The binder covers a patch of a PqqD family protein from Acidobacteriota where a short strand and its adjoining loop meet a cluster of helices. Hydrophobic side chains fill the middle of this surface, with threonines and aspartates around them. The binder is a 125-residue nanobody that reaches the patch through its CDR2 and CDR3 loops. All structures and binding outcomes here are computed from models, not measured.

Target sequence: MANDKAHLRTVANEDGAAILDTQQGTISTLNTTGGYVWQALEQGESEEAIVASLVEETGAPREVVAHDVSDFLASLKEHKLLSR

Starting nanobody: QVQLVESGGGLVQAGGSLRLACIASGRTFSDQSMAWFRQAPGKEREFVAAIRRRGDREYYGESVKGRFTISRDNAKNTVYLQMNRLKPEDTAVYFCAADRGDFGFSIFPNDFQFWGQGTQVTVSS

Structure prediction before any mutation:
């Protein structure tokens, strides 16, 4: 778990993100929303803050955005892109 | 390539109902999230409704929640928008959109790579 962030390399733009895992040699490609969330996580934003930002930017219902963000974070953990 | 074709638009009186359909041609409809957006003259495109690729989660813009229902029939490569209790404010061109199934979830317009030509809905008082 230590140094997980150190072996990840991110390239991001307004269309999404690509994350290179230099230890596994794998690339994860994220869409626009995935890239948005990933960049906010890299900046240290909380899950609650990310949800609030997406609701503000999109006008989507908060409870739906909260579920989508939670599901996405769980998926990032499954792909070893987030510790715990 | 995926092509999306909307149908079912038209003129309807306030309080009435209309059902839009969007037929997707392409290989992987069941792998795509689908959405409806709308655009009234002089306004930016507004999110209306979306449905996840498995049909297990739907969400709606606040202005249409409780009145509109999105659904999908993967066997027919079709997404529907049932619009009830229509108001003059619902007047707009309605666009069907699909994502590519990329990692993430689809909520911004840029998450949707494929768009239909639109179908006009006009609600008269």
């Amino acid at each position: 778990m230590a140094n997980d962030k150190a072996h990840l390399r991110t390239v991001a733009n307004e269309d999404g993100a690509a994350i290179l895992d230099t230890q596994q040699g794998t690339i994860s490609t994220l869409n626009t929303t995935g890239g948005y969330v990933w960049q906010a996580l890299e900046q240290g934003e909380s899950e609650e803050a990310i949800v609030a930002s997406l609701v503000e930017e999109t006008g989507a219902p908060r409870e739906v955005v909260a579920h989508d963000v939670s599901d996405f974070l769980a998926s990032l953990k499954e792909h070893k892109l987030l510790s715990r | 390539q995926v092509q999306l074709v909307e149908s079912g638009g038209g003129l309807v009186q306030a309080g009435g109902s209309l059902r839009l359909a969007c037929i997707a041609s392409g290989r992987t409809f069941s792998d795509q999230s689908m959405a409806w957006f709308r655009q009234a003259p002089g306004k930016e495109r507004e999110f209306v409704a979306a449905i996840r690729r498995r049909g297990d989660r739907e969400y709606y813009g606040e202005s249409v929640k409780g009145r509109f229902t999105i659904s999908r029939d993967n066997a027919k490569n079709t997404v529907y928008l049932q619009m009830n209790r229509l108001k003059p404010e619902d007047t707009a061109v309605y666009f069907c959109a699909a994502d590519r199934g990329d990692f993430g979830f689809s909520i911004f317009p840029n998450d949707f790579q494929f768009w239909g030509q639109g179908t006009q809905v006009t609600v008269s008082s």

Numbering is sequential along each chain, with no antibody scheme applied. Every mutation is in the nanobody, and each variant is compared with the template, meaning the best design so far.

## Variant 1: Ile107→Leu

Ile107, in CDR3, rests against the target's Thr33, Thr58 and Ala60. According to the prediction, Ile107→Leu makes the binder better at holding the target, and it becomes the template. Leucine trades Ala60 for Leu54 and Val65, and its backbone hydrogen-bonds to Thr33. Reaching those hydrophobic residues may outweigh a lost backbone bond between the binder's Phe103 and the target's Asn31.

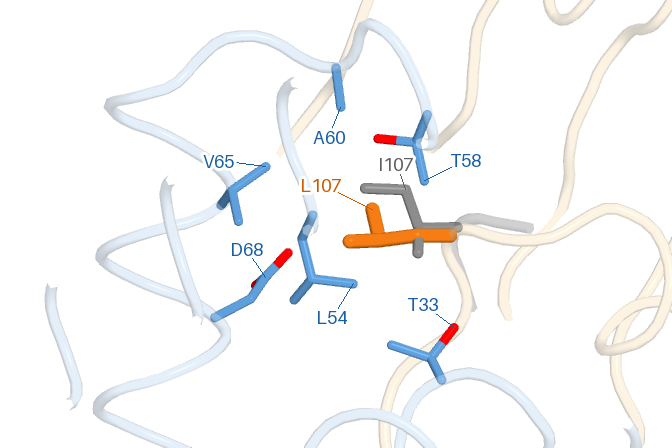
Ile107→Leu near Thr33, Leu54, Thr58 and Val65, with the old side chain gray, the new one orange and target residues blue. The close-ups each come from a single predicted structure, whose polar contacts are dashed; a bond that most other predictions lack is treated as absent in the text.

## Variant 2: Gly101→Ala/Asp102→Glu

Neither of these CDR3 residues makes steady contact with the target. Gly101→Ala/Asp102→Glu is a weaker predicted binder than the template. The model cannot place it reliably, so no contacts explain the loss.

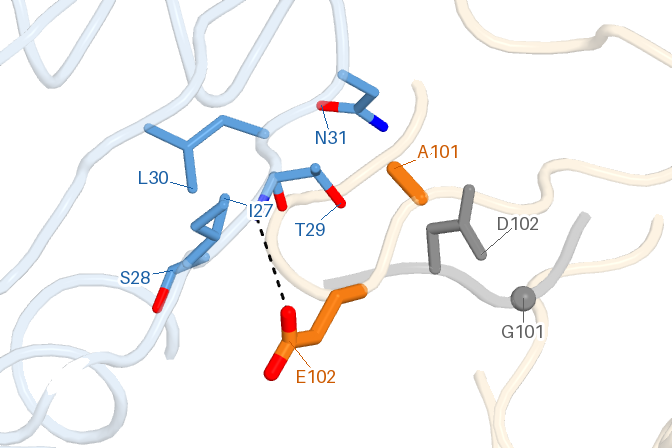
Gly101→Ala/Asp102→Glu beside the target's Ile27 through Asn31.

## Variant 3: Asp102→Glu/Asn110→Ser

Asp102 has no regular partner, while Asn110, further along CDR3, hydrogen-bonds to the target's Asp15. Asp102→Glu/Asn110→Ser is predicted to be about neutral for binding, so the template stays. Glu102 touches the target's Asn31, and Ser110 bonds to Thr32, perhaps an even exchange of polar partners.

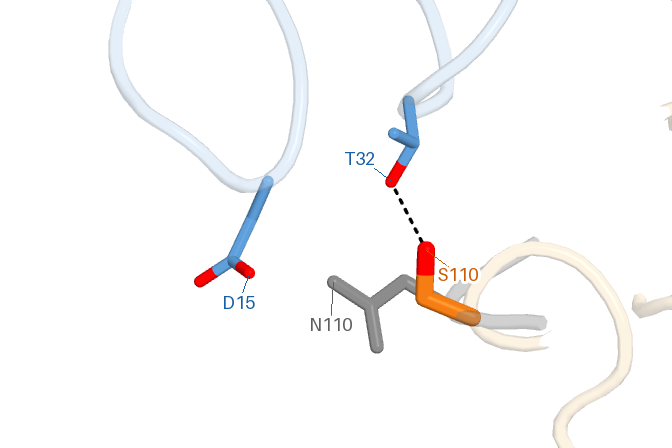
Asn110→Ser with the target's Asp15 and Thr32.

## Variant 4: Asp102→Glu/Phe108→Leu

Unlike the unengaged Asp102, CDR3's Phe108 lies across the target's Thr32, Thr33, Tyr36, Leu54, Glu57 and Thr58. Once Asp102→Glu/Phe108→Leu is introduced, the modeled binding weakens, and the pair is dropped. No dependable pose emerges. Losing the ring's broad contact is a tempting explanation, but a double mutation cannot establish that.

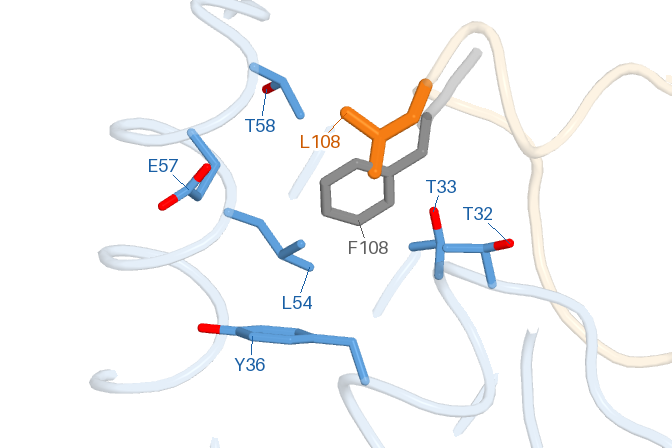
Phe108→Leu among the target's Thr32, Thr33, Tyr36, Leu54, Glu57 and Thr58.

## Variant 5: Asn110→Ser

Here Asn110, with its hydrogen bond to the target's Asp15, changes alone. The variant is expected to bind about as strongly as the template, which is retained. Serine again bonds to Thr32. The match with variant 3 suggests that Asp102→Glu made little difference there.

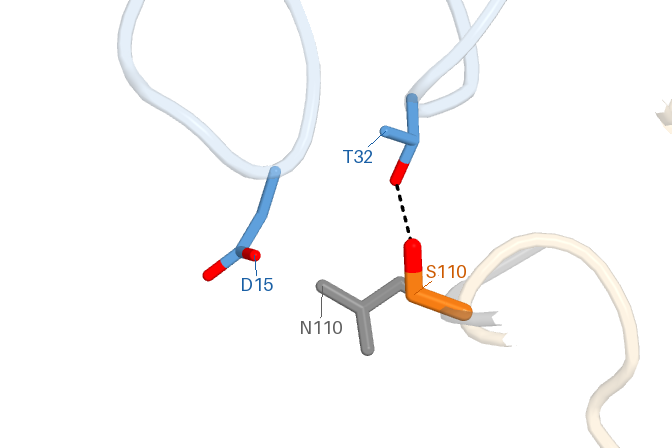
Asn110→Ser alongside the target's Asp15 and Thr32.

## Variant 6: Gly101→Ala/Phe108→Leu

Gly101 has no steady partner, whereas Phe108 spans the target helices carrying Tyr36 and Thr58. The predicted outcome for Gly101→Ala/Phe108→Leu is a large gain of affinity, and this becomes the template.

Leu108 retains only Thr58, and the neighboring Leu107 lets go of Thr33 and Leu54. In exchange, Ala101 meets the target's Leu30 and Asn31, the binder's Asp99 hydrogen-bonds to Asn31, and Asp102 pairs backbone to backbone with Thr29. CDR3 appears to shift its grip toward the strand, whose edge offers backbone hydrogen bonds. Each mutation fared worse when paired with Asp102→Glu, so the credit belongs to the combination.

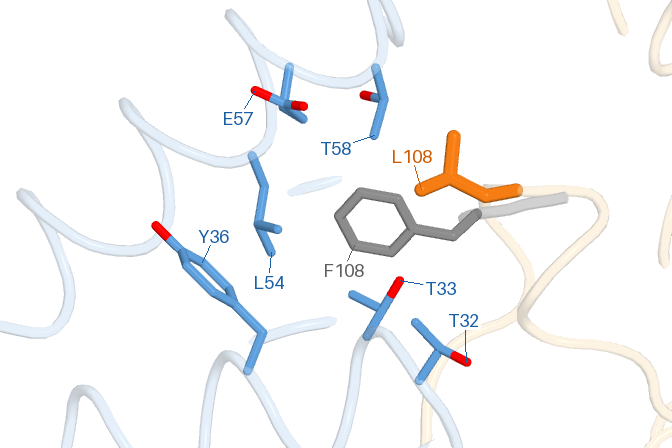
Phe108→Leu near the target's Thr33, Tyr36, Leu54 and Thr58.

## Variant 7: Arg57→Pro

Arg57, in CDR2, forms a salt bridge with the target's Asp71. According to the prediction, Arg57→Pro leaves the binder no better or worse at holding the target, and it is not kept. Proline makes no lasting contact, the binder's Tyr59 loses the target's Asp68, and the binder's Asp56 comes close to the like-charged Asp71. The contacts do not explain why this costs so little.

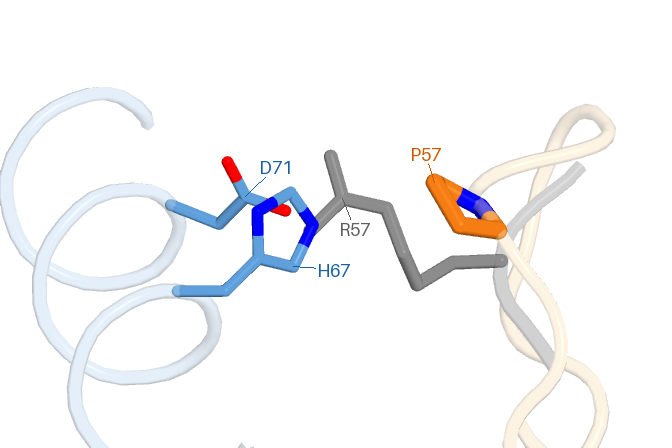
Arg57→Pro opposite the target's His67 and Asp71.

## Variant 8: Phe103→Leu/Gly104→Asp

CDR3's Phe103 sits between the target's strand and a helix, touching Ser28, Leu30, Phe72, Ser75, Leu76, His79 and Leu81. Gly104 just grazes Asn31, Gly34 and Phe72. Phe103→Leu/Gly104→Asp is a far weaker predicted binder than the template and is discarded. Its placement is uncertain. A charged side chain may fit poorly where glycine lay beside Phe72, though that mutation is not isolated.

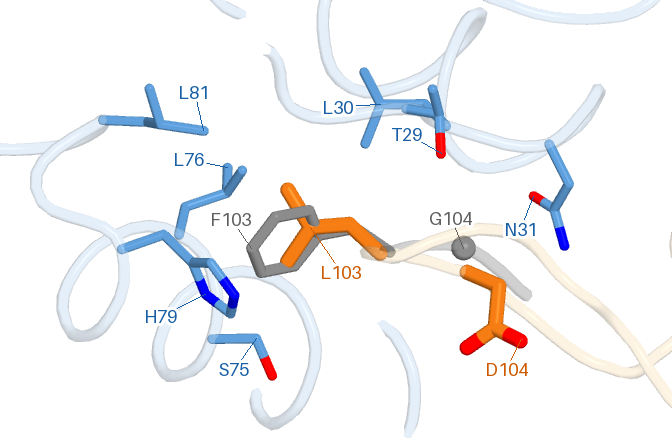
Phe103→Leu/Gly104→Asp near the target's Leu30, Asn31, Ser75 and His79.

## Variant 9: Phe103→Gln/Leu108→Asp

Phe103 fills the pocket around the target's Leu30 and Phe72, and Leu108 leans on Thr58. Phe103→Gln/Leu108→Asp is computed to be highly unfavorable for binding, so the template stands. The model finds no trustworthy arrangement. Both mutations replace hydrophobic side chains with polar ones, which are costly to pull out of water, and either could be responsible.

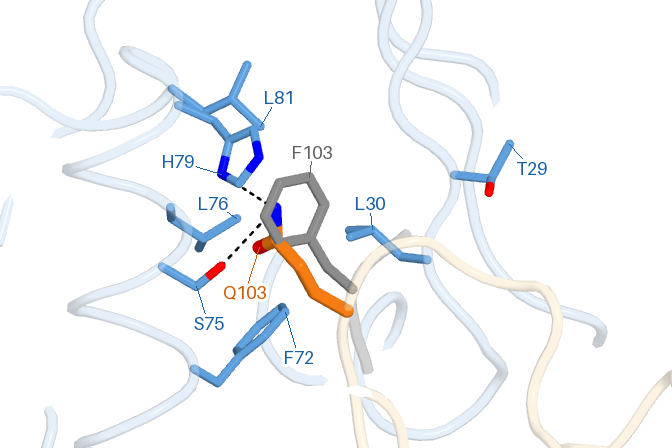
Phe103→Gln among the target's Leu30, Phe72, Leu76 and His79.

## Variant 10: Asp102→Ala/Leu108→Phe

Asp102 now hydrogen-bonds to the target's Thr29 through both backbone and side chain, while Leu108 touches Thr58. Once Asp102→Ala/Leu108→Phe is introduced, predicted binding becomes much weaker, and the pair is set aside.

Phe108 and Leu107 regain their earlier helix contacts, but Ala102 leaves the strand, Ala101 loses Leu30 and Asp99 loses Asn31. This largely reverses the shift in variant 6, suggesting that the strand grip is worth more than the ring's broad contact.

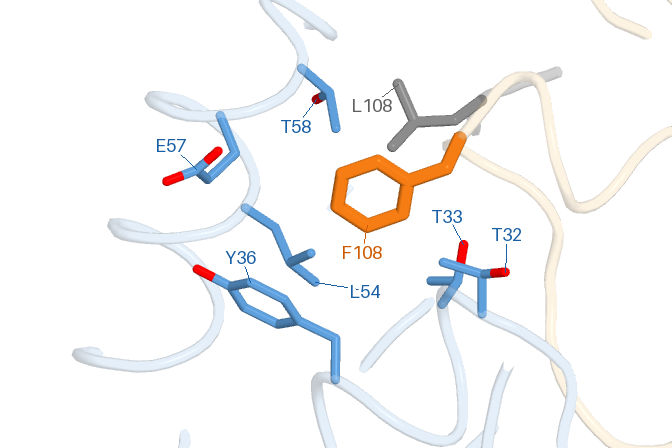
Leu108→Phe against the target's Thr32, Thr33, Tyr36, Leu54, Glu57 and Thr58.

## Variant 11: Leu107→Tyr

In the current template, Leu107 touches only the target's Thr58. The Leu107→Tyr variant is predicted to bind more strongly and takes over as template. Tyrosine keeps Thr58, extends to Ala60, Val65 and Asp68, and hydrogen-bonds to Asp68. A ring tipped with a hydroxyl plausibly suits this hydrophobic stretch ending in an acid.

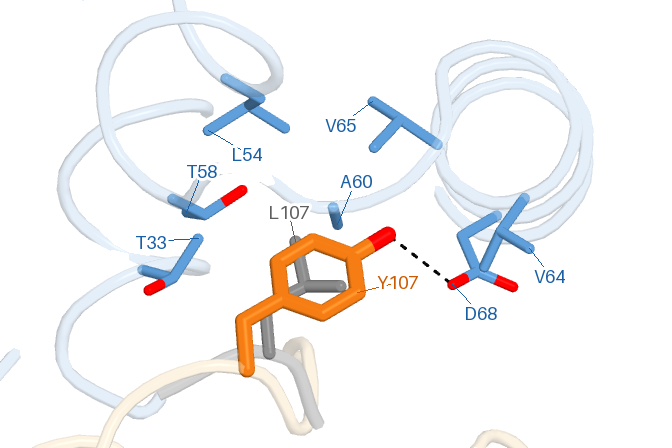
Leu107→Tyr with the target's Thr58, Ala60, Val65 and Asp68.

## Variant 12: Phe103→Gly

Phe103 occupies its pocket while its backbone pairs with the target's Thr29 and Asn31. The prediction for Phe103→Gly is a large loss of affinity, leaving the template unchanged. Glycine merely brushes Leu30, Asn31 and Phe72. Although Tyr107 picks up Thr33, Ala101 loses Leu30 and Asp102 loses its backbone pairing with Thr29. A side chain at 103 seems both to fill the pocket and to steady the loop against the strand.

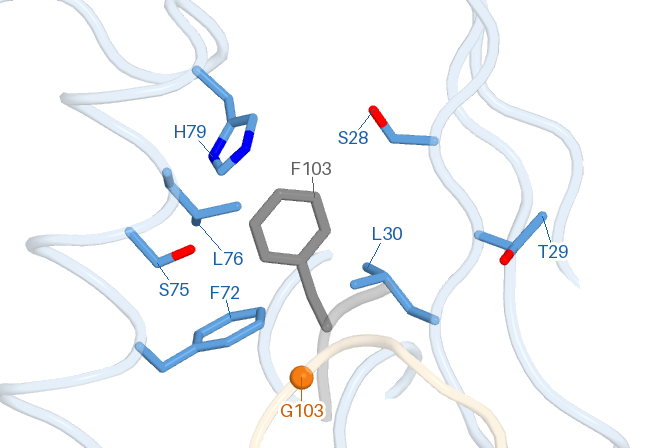
Phe103→Gly beside the target's Leu30, Phe72, Ser75, Leu76 and His79.

## Variant 13: Asp102→Glu/Phe103→Leu

Asp102 bonds to the target's Thr29, and Phe103 reaches across the pocket to Leu76 and Leu81. According to the prediction, Asp102→Glu/Phe103→Leu makes the binder worse at holding the target, and it is not adopted. Backbone pairing survives, but Glu102 lacks aspartate's side-chain bond to the Thr29 hydroxyl, and Leu103 touches only Leu30, Ser75 and His79. These losses may add up.

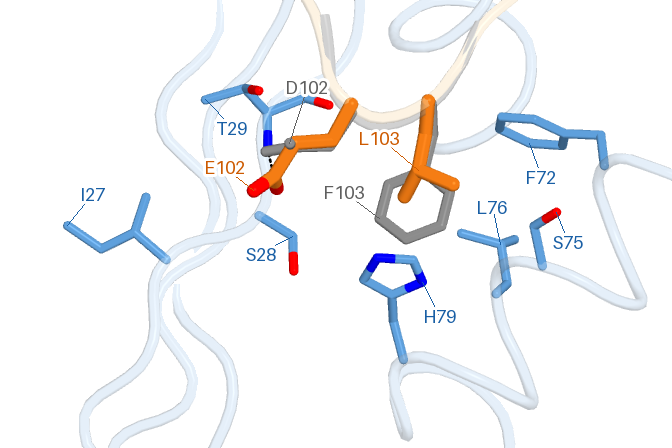
Asp102→Glu/Phe103→Leu near the target's Thr29, Phe72, Ser75 and His79.

## Variant 14: Phe103→Leu/Ser106→Ile

Phe103 has its full set of pocket contacts, while Ser106, also in CDR3, has no steady partner. Phe103→Leu/Ser106→Ile is a stronger predicted binder and becomes the template.

Leu103 keeps the backbone pairing and touches the target's Leu30, Phe72 and Ser75. Ile106 stays clear of the target, and Tyr107 loses Ala60, so the contacts do not account for the gain. Isoleucine might help shape the loop, but neither mutation is tested alone. Leucine at 103 is evidently workable in some settings.

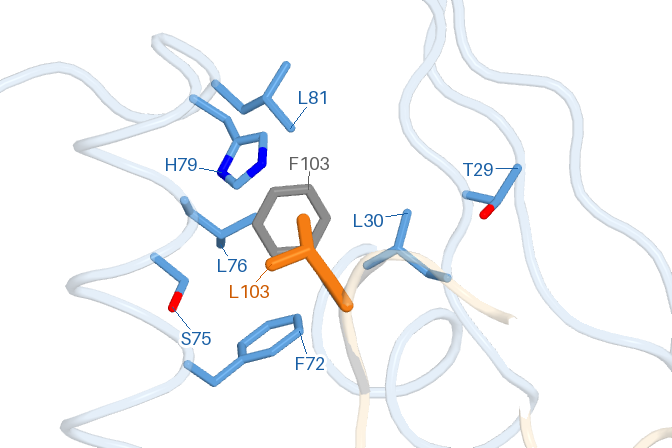
Phe103→Leu among the target's Leu30, Phe72 and Ser75.

## Variant 15: Asp102→Glu

Asp102 lies against the target's Thr29, bonding to its backbone and hydroxyl. Asp102→Glu is computed to be roughly neutral for binding, and aspartate stays. Glutamate preserves the backbone pairing, though the side-chain bond to the hydroxyl goes and Leu103 slips off the target's Phe72. The backbone bonds probably matter more than the acid's exact length.

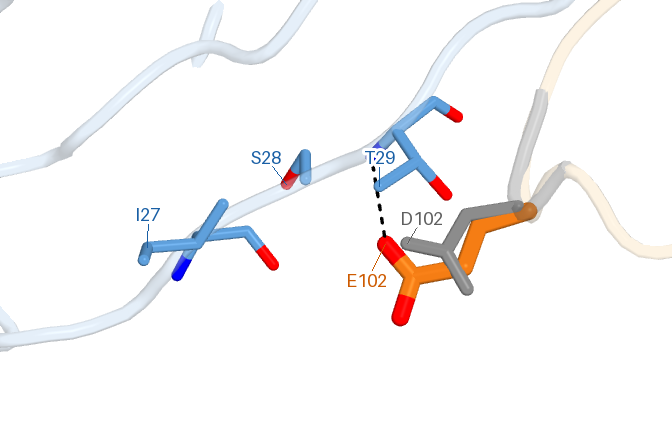
Asp102→Glu along the target's Ile27, Ser28 and Thr29.

## Variant 16: Tyr59→Arg

Tyr59, in CDR2, rests on the target's Val64 and Asp68 and hydrogen-bonds to the latter. Once Tyr59→Arg is introduced, the nanobody becomes a weaker binder in the model, so tyrosine remains. Arginine only skims Val64 and forms no salt bridge despite the nearby acid. The ring's fit is probably what is missed.

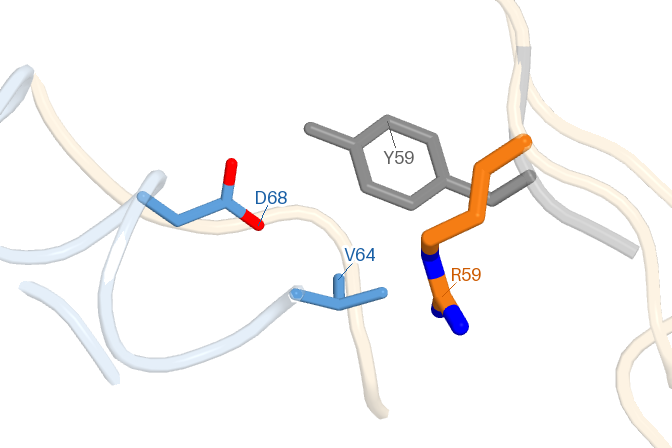
Tyr59→Arg facing the target's Val64 and Asp68.

## Variant 17: Tyr59→Lys/Asn110→Tyr

Tyr59 covers the target's Val64 and Asp68, while Asn110 now touches Thr32 and bonds to it through the backbone. The Tyr59→Lys/Asn110→Tyr variant is expected to bind less strongly than the template and is not carried forward.

Tyr110 keeps the Thr32 contacts. Lys59 forms a salt bridge with Asp68, but the binder's Arg52 loses its own, Arg57 leaves His67 and Leu103 leaves Phe72. The new charge may simply displace an existing one while giving up Val64, although Tyr110 could also contribute.

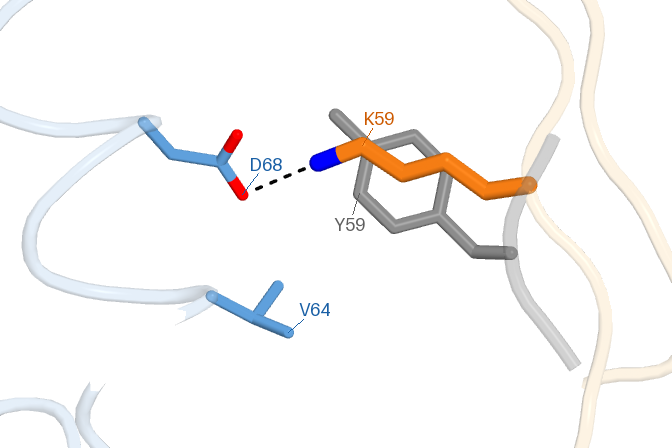
Tyr59→Lys near the target's Val64 and Asp68.

## Variant 18: Asn110→Ser

Asn110 sits against the target's Thr32, held by a backbone hydrogen bond. The prediction for Asn110→Ser is essentially no change in affinity, and the template is kept. Serine makes the same contacts, as might be expected when the bond comes from the backbone.

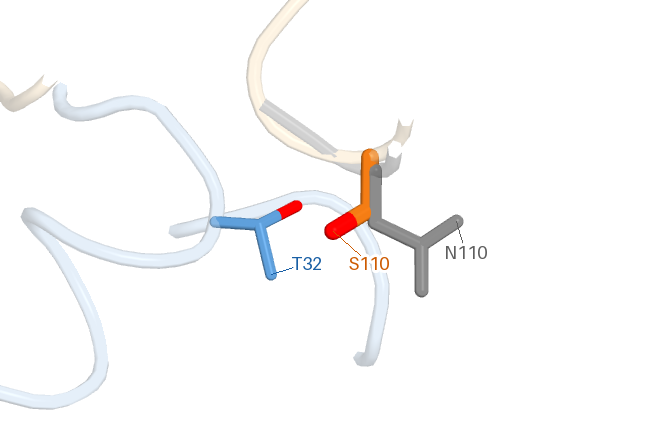
Asn110→Ser next to the target's Thr32.

## What the predictions favor

The best design is variant 14, which carries Gly101→Ala/Phe103→Leu/Ser106→Ile/Ile107→Tyr/Phe108→Leu relative to the start. Its interface is modeled with confidence, and it is predicted to bind far better than the starting nanobody.

Final sequence: QVQLVESGGGLVQAGGSLRLACIASGRTFSDQSMAWFRQAPGKEREFVAAIRRRGDREYYGESVKGRFTISRDNAKNTVYLQMNRLKPEDTAVYFCAADRADLGFIYLPNDFQFWGQGTQVTVSS

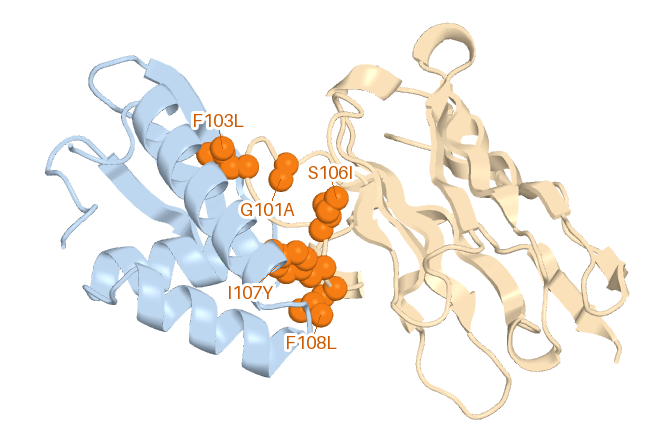
The final complex, with the target pale blue, the binder pale orange and side chains that differ from the start shown as orange spheres.

Above all, the predictions favor a CDR3 laid against the target's strand and loop from Thr29 to Asn31. Binder positions 102 and 103 supply the backbone pairing, with Asp or Glu acceptable at 102 in the final design. This grip arrives with Ala101 and Leu108 together. Position 103 needs a substantial hydrophobic side chain, Phe or Leu depending on context, against the target's Leu30 and Phe72.

On the helices, the models favor tyrosines at binder positions 107 and 59, each covering a target valine and hydrogen-bonding to Asp68. The binder's Phe105 sits among Val37, Leu54, Val69 and Phe72, Arg52 pairs with Asp68 and Asp71, and Asp99 and Asp111 bond to Asn31, though none of these binder residues is tested by mutation. Position 110 accepts Asn or Ser, and position 57 tolerated proline.

The predictions argue against emptying the pocket at 103 or trading Tyr59 for a positive charge. They also disfavor the combinations that put Asp at 104, Gln at 103 with Asp at 108, or Ala at 102 with Phe at 108. Extra helix contact appears to be a poor bargain when it costs the hold on the strand.